A nanobody against an N-glycosylase/DNA lyase

The binder covers a surface of this N-glycosylase/DNA lyase made of helices and the loops near the end of the chain, where leucines, isoleucines and phenylalanines lie among charged residues. It is a 118-residue nanobody, numbered sequentially like the target and not by an antibody scheme. Every structure and binding effect described here is computed, and nothing has been measured.

Target sequence: MRELKGVRFKKNKAKYIIEARKTFTRENEIRIKSVISSFSDSKKAREWLVKNVKGMGYKEASHFLRNIGFGEDLAILDRHILKNLRLLGVIEDIPKTLTKKRYMEIENKMRKFSRKIGIPLSHLDLLFWSKETGEIFK

Starting nanobody: EVQLVESGGGLVQAGGSLRLSCAASGSSFEPLFSRWYRQAPGKQRELVASIFRDGSTLYVDSVKGRFTISRDNAENTLYLQMNSLKPEDTAVYYCWDLYRSGGLYYYWGQGTQVTVSS

Modelled complex:
């Protein structure tokens, strides 16, 4: 498994990819990719990963599926994304614990927001992670 | 660089109306999302209304039915029509825009005072 290129990541995103690599042996990786390829629904693939792969929560599974091109409609709800969603008023509070229910609720709010502003969900997190900064307060 | 300038504030009697304007300059981009906030003396800044690029709007309950947010994209100007004003609406009103320019950026206006006398 190689380092991701062309996508702006923060340190904890790279950490998740490193942890996923440590979880997979070569043979487990082949088996998992085979299982994932059998799903047409990325949400169901995510549920399988969370259930069946040690160390996979919803954020890590969403990140993995995004990295292999099957997670375009899944949100990666890390701390930075949650802070921006609160800043923009998409969510009122950042939950202390991201239960399954909370993850799905916030993901749906982010998806609705992305549609209202005309930016696909998968592009919105890249924009939040952009190194380019403007004058936020002048 | 974007600059936002509010106007239209002032002193008005309870029950009256004001129309606030927020002119944006220095942008070749339409905003993705615009808002009005207000800050009353001794209180924290609070959201009043939002308008999204698709034209949909949101209002806080205390202003629903009395205030209308709108945007003229040709004039690059955000509006807040405030009707049936109450003394509780007394505050400095701020506009806020979100832009896409390689990344996401937002800007605040300088504020305009609205004072509603009883």
């Amino acid at each position: 498994m190689r380092e991701l290129k062309g996508v702006r990541f923060k340190k904890n995103k790279a950490k998740y990819i490193i942890e996923a690599r440590k979880t997979f042996t070569r043979e487990n990786e082949i088996r998992i990719k085979s299982v994932i390829s059998s799903f047409s629904d990325s949400k169901k693939a995510r549920e399988w990963l969370v259930k069946n792969v040690k160390g996979m929560g919803y954020k890590e599974a969403s990140h993995f599926l995004r990295n292999i091109g099957f997670g375009e409609d899944l949100a990666i709800l890390d701390r930075h994304i949650l802070k921006n969603l609160r800043l923009l008023g998409v969510i009122e509070d950042i939950p202390k614990t991201l239960t399954k229910k909370r993850y799905m609720e916030i993901e749906n709010k982010m998806r609705k927001f992305s549609r209202k502003i005309g930016i696909p969900l998968s592009h919105l997190d890249l924009l939040f992670w952009s190194k380019e900064t403007g004058e936020i307060f002048k | 660089e974007v600059q936002l300038v509010e106007s239209g504030g002032g002193l008005v009697q309870a029950g009256g109306s004001l129309r606030l304007s927020c002119a944006a300059s220095g942008s070749s981009f339409e905003p993705l999302f615009s808002r009005w906030y207000r800050q009353a003396p001794g209180k924290q800044r609070e959201l009043v209304a939002s308008i999204f690029r698709d034209g949909s709007t949101l209002y806080v309950d205390s202003v629903k039915g009395r205030f209308t947010i709108s945007r003229d994209n040709a004039e690059n100007t955000l509006y807040l029509q405030m009707n049936s004003l109450k003394p509780e609406d007394t505050a400095v009103y701020y506009c806020w825009d979100l832009y896409r320019s390689g990344g996401l950026y937002y800007y605040w206006g300088q504020g305009t005072q609205v004072t509603v006398s009883s």

At the start, CDR1 and CDR2 face the target's F113 to I119, while CDR3 runs along its L127, F128, E132, I136 and F137. The binder's R35 and W96 both meet target L88.

The W96I variant is predicted to bind much more weakly than the starting design. The CDR3 tryptophan rests against target L88, and with isoleucine there the nanobody has no reliable placement. Isoleucine is hydrophobic too, but probably cannot fill the space of the broad indole ring.

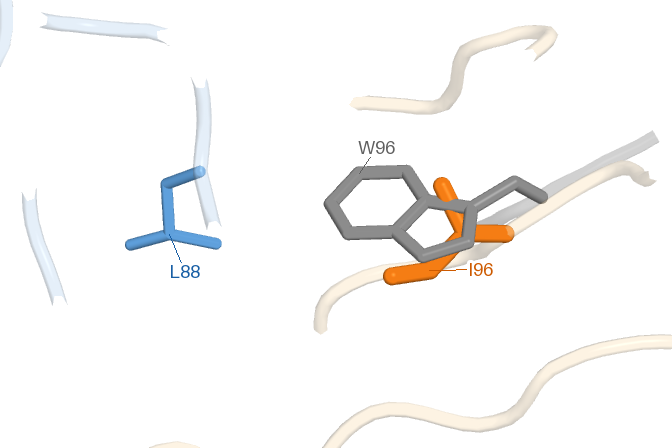
W96I beside target L88, with the old side chain gray, the new one orange and the target's residues blue. The close-ups each come from a single predicted structure, whose polar contacts are dashed; the description keeps to bonds found in a majority of the models.

With F33I/L58D, predicted binding is tighter. In CDR1, isoleucine keeps the phenylalanine's contact with target F113 and adds I117, suggesting that a branched chain fits this hydrophobic patch. In CDR2, L58 had no lasting contact, whereas aspartate forms a salt bridge with target K116. The binder's W108 loses target F137. Either replacement could account for the gain, and both are carried forward.

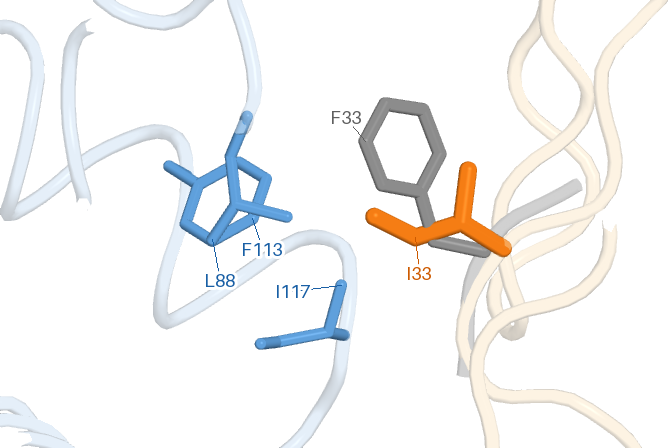
F33I with target L88, F113 and I117.

L32M is expected to bind much more weakly than the best design so far. Methionine lies against target I117 and I119, just as the CDR1 leucine does, but the nanobody shifts on the target. The contacts alone do not explain the loss; perhaps the longer, more flexible chain seats the loop less well.

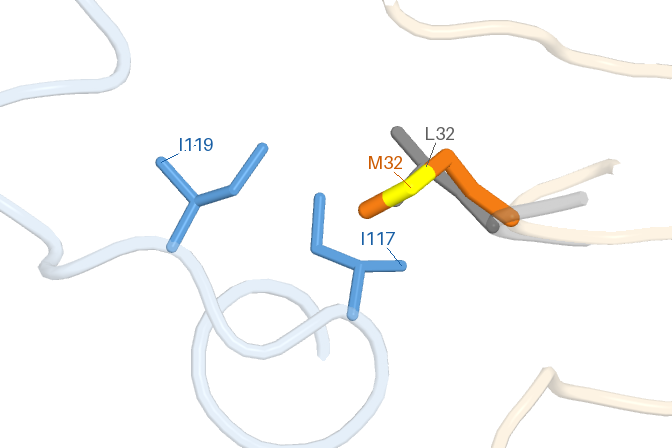
L32M with target I117 and I119.

F52D also weakens predicted binding. The CDR2 phenylalanine spans target F113 and K116, while aspartate touches only K116 and forms no salt bridge. The binder's D54 loses its hold on that lysine, and new packing by its I33, L98 and Y106 does not compensate. A ring seems better suited to covering both an aromatic neighbour and the lysine's hydrocarbon stem.

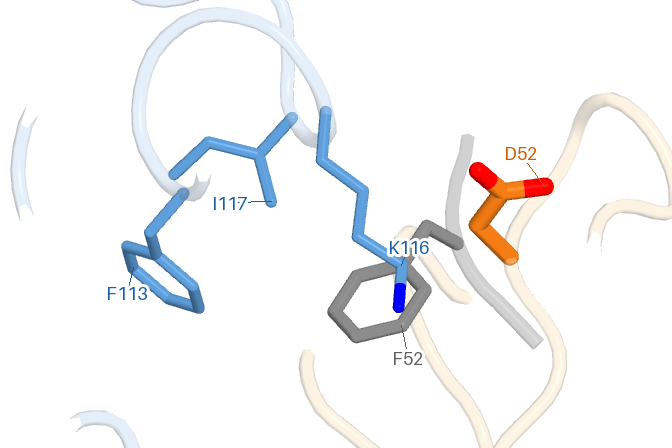
F52D with target F113, K116 and I117.

For R35S, the prediction is much weaker binding. The CDR1 arginine donates a hydrogen bond to the backbone of target L88, and the serine variant finds no dependable pose. Serine can form hydrogen bonds, but is presumably too short to make this one.

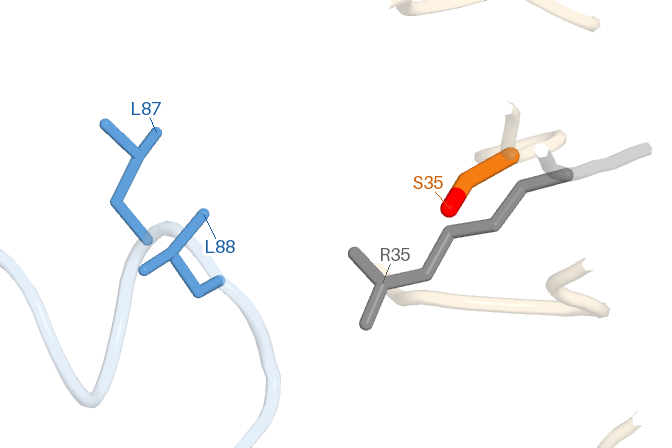
R35S with target L87 and L88.

The CDR2 pair S56D/D58I is predicted to bind much more weakly. S56 only grazes target K116, and aspartate there packs against it and forms a salt bridge, as the binder's D54 now does too. Isoleucine at 58, however, gives up the existing bridge and has no steady contact. The nanobody shifts, its F52 leaves target F113, and D54 loses its packing and backbone hydrogen bond with K116. Where the acid sits appears to matter more than simply pairing charges, though the replacements cannot be judged separately.

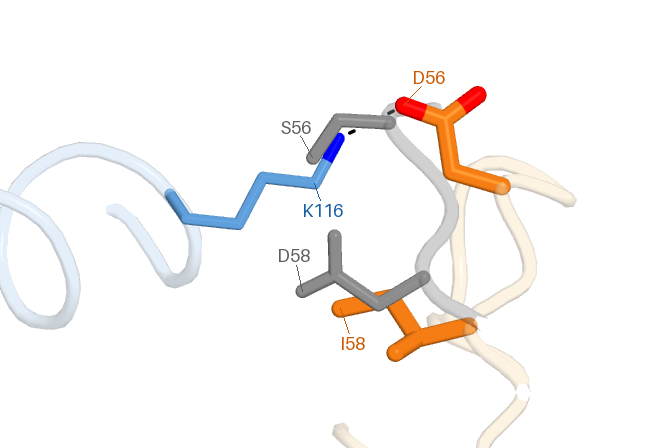
S56D/D58I with target K116.

F52Y/Y106S binds more tightly in the prediction. Tyrosine at 52 preserves the ring's contacts with target F113 and K116. In CDR3, serine still touches target I136, as the tyrosine did, and adds a hydrogen bond to its backbone. A small polar residue may suit the exposed backbone of this loop, but the credit belongs to the pair, and both join the best design so far.

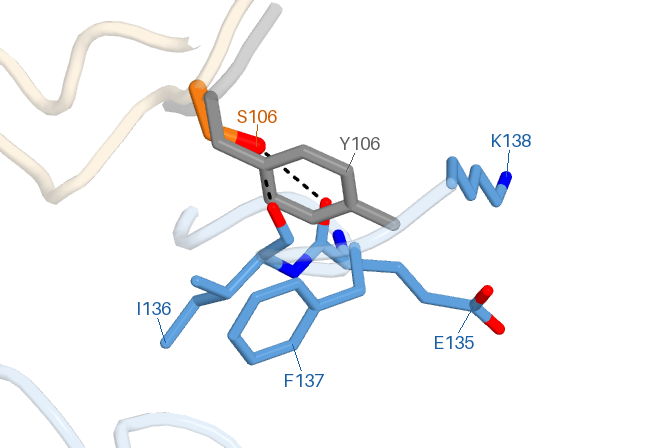
Y106S with target E135, I136, F137 and K138.

Y52S is predicted to bind more weakly. Serine retains target K116 but loses F113, and the binder's R53 comes off target I117, although its Y105 gains packing on target E132. As with aspartate, the likely cost is the missing ring, for which a hydroxyl is no substitute.

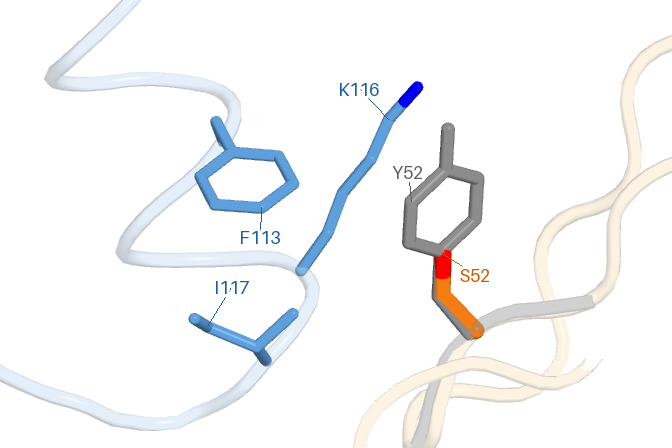
Y52S with target F113, K116 and I117.

Predicted binding becomes much weaker with Y52E/D54E, and no convincing pose remains. The pair removes the ring from target F113 and K116 and lengthens residue 54, which packed on K116 and made a backbone hydrogen bond to it. The result fits the earlier ring losses, but the longer acid may contribute.

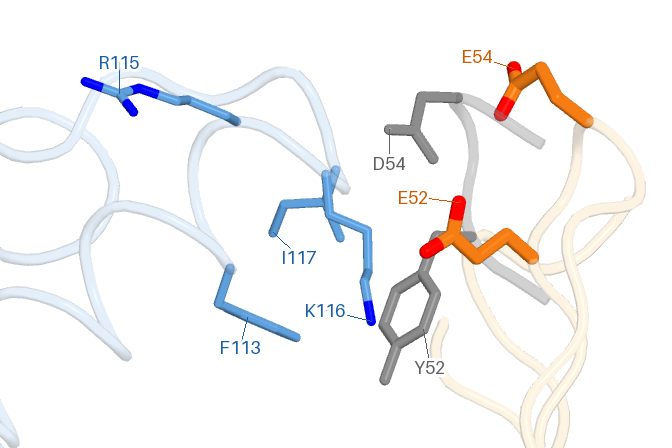
Y52E/D54E with target F113, R115, K116 and I117.

R53G/D54K is expected to bind more weakly. In CDR2, glycine gives up the arginine's packing on target I117, and lysine trades the aspartate's close hold on K116 for glancing contact with target R115, K116 and G118. The binder's L32 also leaves I117, while its Y52 picks up that residue and its R100 reaches target I119. Lost packing and a positive charge beside basic residues are both plausible causes.

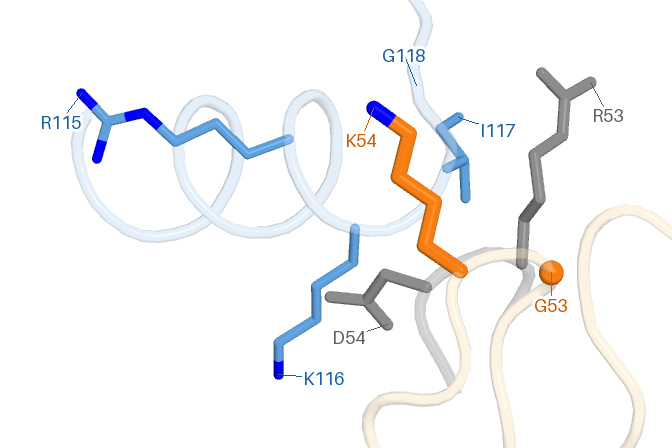
R53G/D54K with target R115, K116, I117 and G118.

R100L leaves predicted binding about the same. At this CDR3 position, arginine and leucine both lie against target L127, which suggests that the arginine contributes through its hydrocarbon stem more than its charge. The arginine stays.

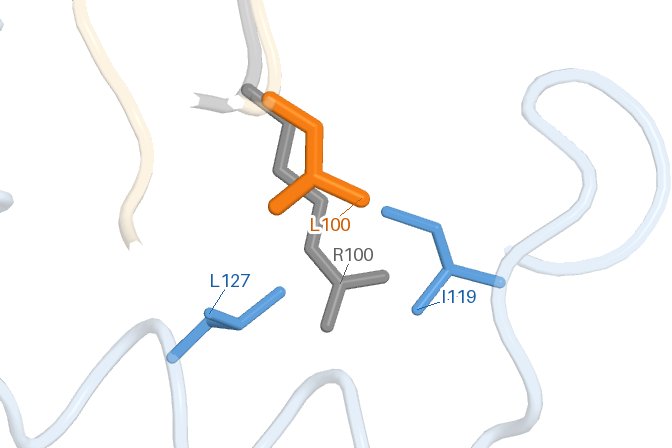
R100L with target I119 and L127.

The S101G variant is predicted to bind more tightly. The CDR3 serine has no stable contact and glycine merely brushes target L127, but the neighbours change. The binder's G102 gains a backbone hydrogen bond to target S130, and its Y105 packs against and hydrogen-bonds to target E132. Glycine permits backbone angles that other residues resist, and probably lets the loop settle against the target. It is carried forward.

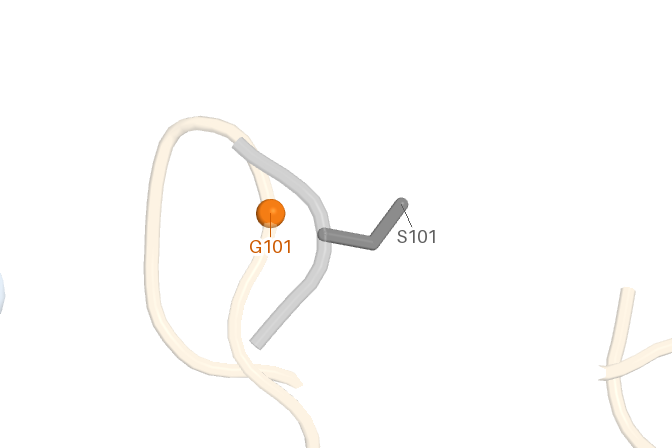
S101G, with no target residue close enough to be drawn.

S56G/R100F gives much weaker predicted binding. Glycine loses the serine's faint contact with target K116, while phenylalanine still packs on target L127. Elsewhere, the binder's Y37 leaves target F137, and its R53 loses both target I117 and a backbone hydrogen bond with K116. The replaced residues' own contacts explain little; a looser CDR2, a bulky ring at 100, or both could be responsible.

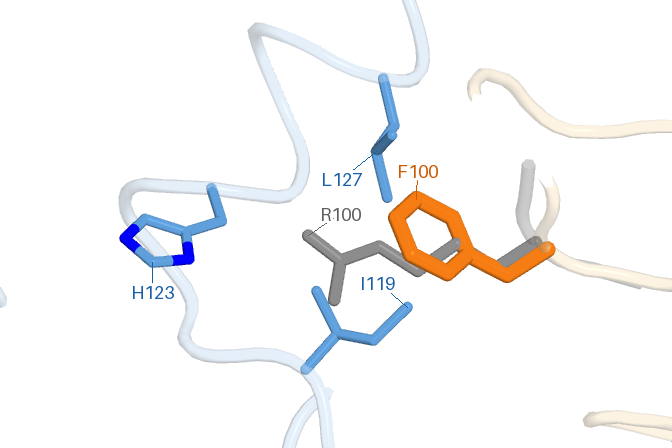
R100F with target I119, H123 and L127.

R35L/D54E is likewise predicted to bind much more weakly. Leucine packs on target L88 but cannot make the arginine's hydrogen bond, and glutamate scarcely reaches target K116, losing the close contact and backbone bond of D54. The binder's I33 leaves target F113 and I117, and its R53 loses its backbone bond with K116. New contacts from its Y37 to the target's L87 backbone and its Y52 to I117 do not make up the difference. Both positions have featured in earlier losses, so neither takes sole blame.

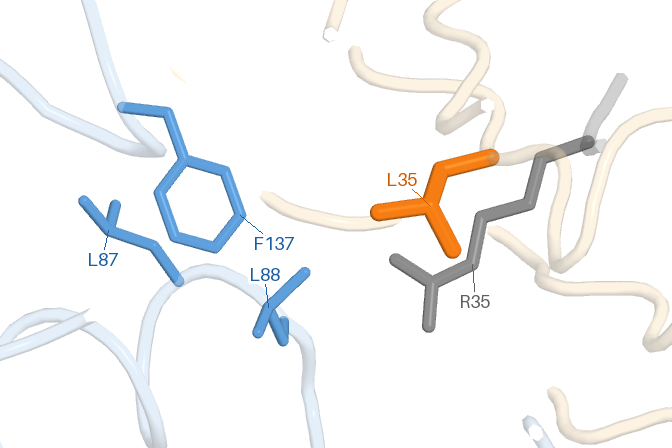
R35L with target L87, L88 and F137.

With W96I/G101L, predicted binding is weaker. The tryptophan by now spans target L88, I136 and F137, whereas isoleucine reaches only F137, which the binder's R35 and L98 also contact. Leucine at 101 has no steady contact. The hydrogen bonds to target S130 and E132 that arrived with glycine disappear, as does the backbone bond from the binder's R53 to target K116. Reduced hydrophobic coverage and a less pliable loop may both contribute.

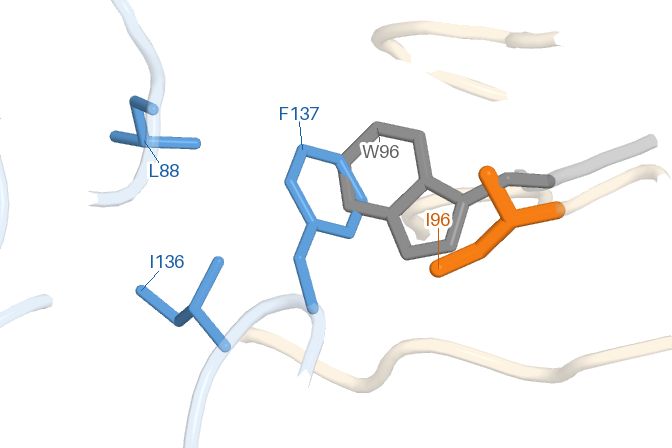
W96I with target L88, I136 and F137.

The best design overall carries F33I/F52Y/L58D/S101G/Y106S. It is predicted to bind much more tightly than the start, with a confidently modelled interface.

Final nanobody: EVQLVESGGGLVQAGGSLRLSCAASGSSFEPLISRWYRQAPGKQRELVASIYRDGSTDYVDSVKGRFTISRDNAENTLYLQMNSLKPEDTAVYYCWDLYRGGGLYSYWGQGTQVTVSS

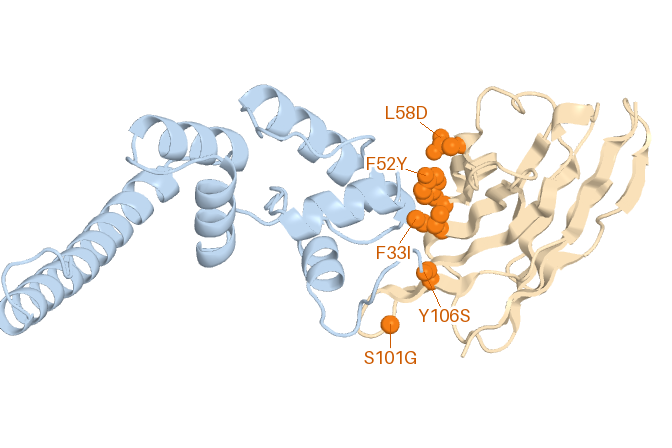
The whole final complex, with the target pale blue, the binder pale orange and the side chains that differ from the start as orange spheres.

The predictions favor a binder that covers this target's hydrophobic patches with well-fitted side chains and hydrogen-bonds to the backbone beside them. Around target F113, I117 and I119, that means leucine at binder position 32, an aromatic ring at 52 and, on the evidence of paired replacements, isoleucine at 33 and arginine at 53. Target K116 is best met by aspartates at 54 and 58, one for packing and a backbone bond, the other for a salt bridge. At target L88, the binder's long hydrogen-bonding R35 and broad W96 are favored, with W96 also covering target I136 and F137.

Along CDR3, the predictions accept arginine or leucine at 100 against target L127, and prefer glycine at 101, with Y105 meeting target E132. Serine at 106, adopted as part of a pair, bonds to the backbone of target I136. They argue against methionine at 32, smaller residues at 35 or 96, and small or acidic ones at 52. Moving the acid from 58 to 56, putting glutamate or lysine at 54, and combining glycine at 56 with phenylalanine at 100 also appear best avoided, though each was seen only in a double replacement.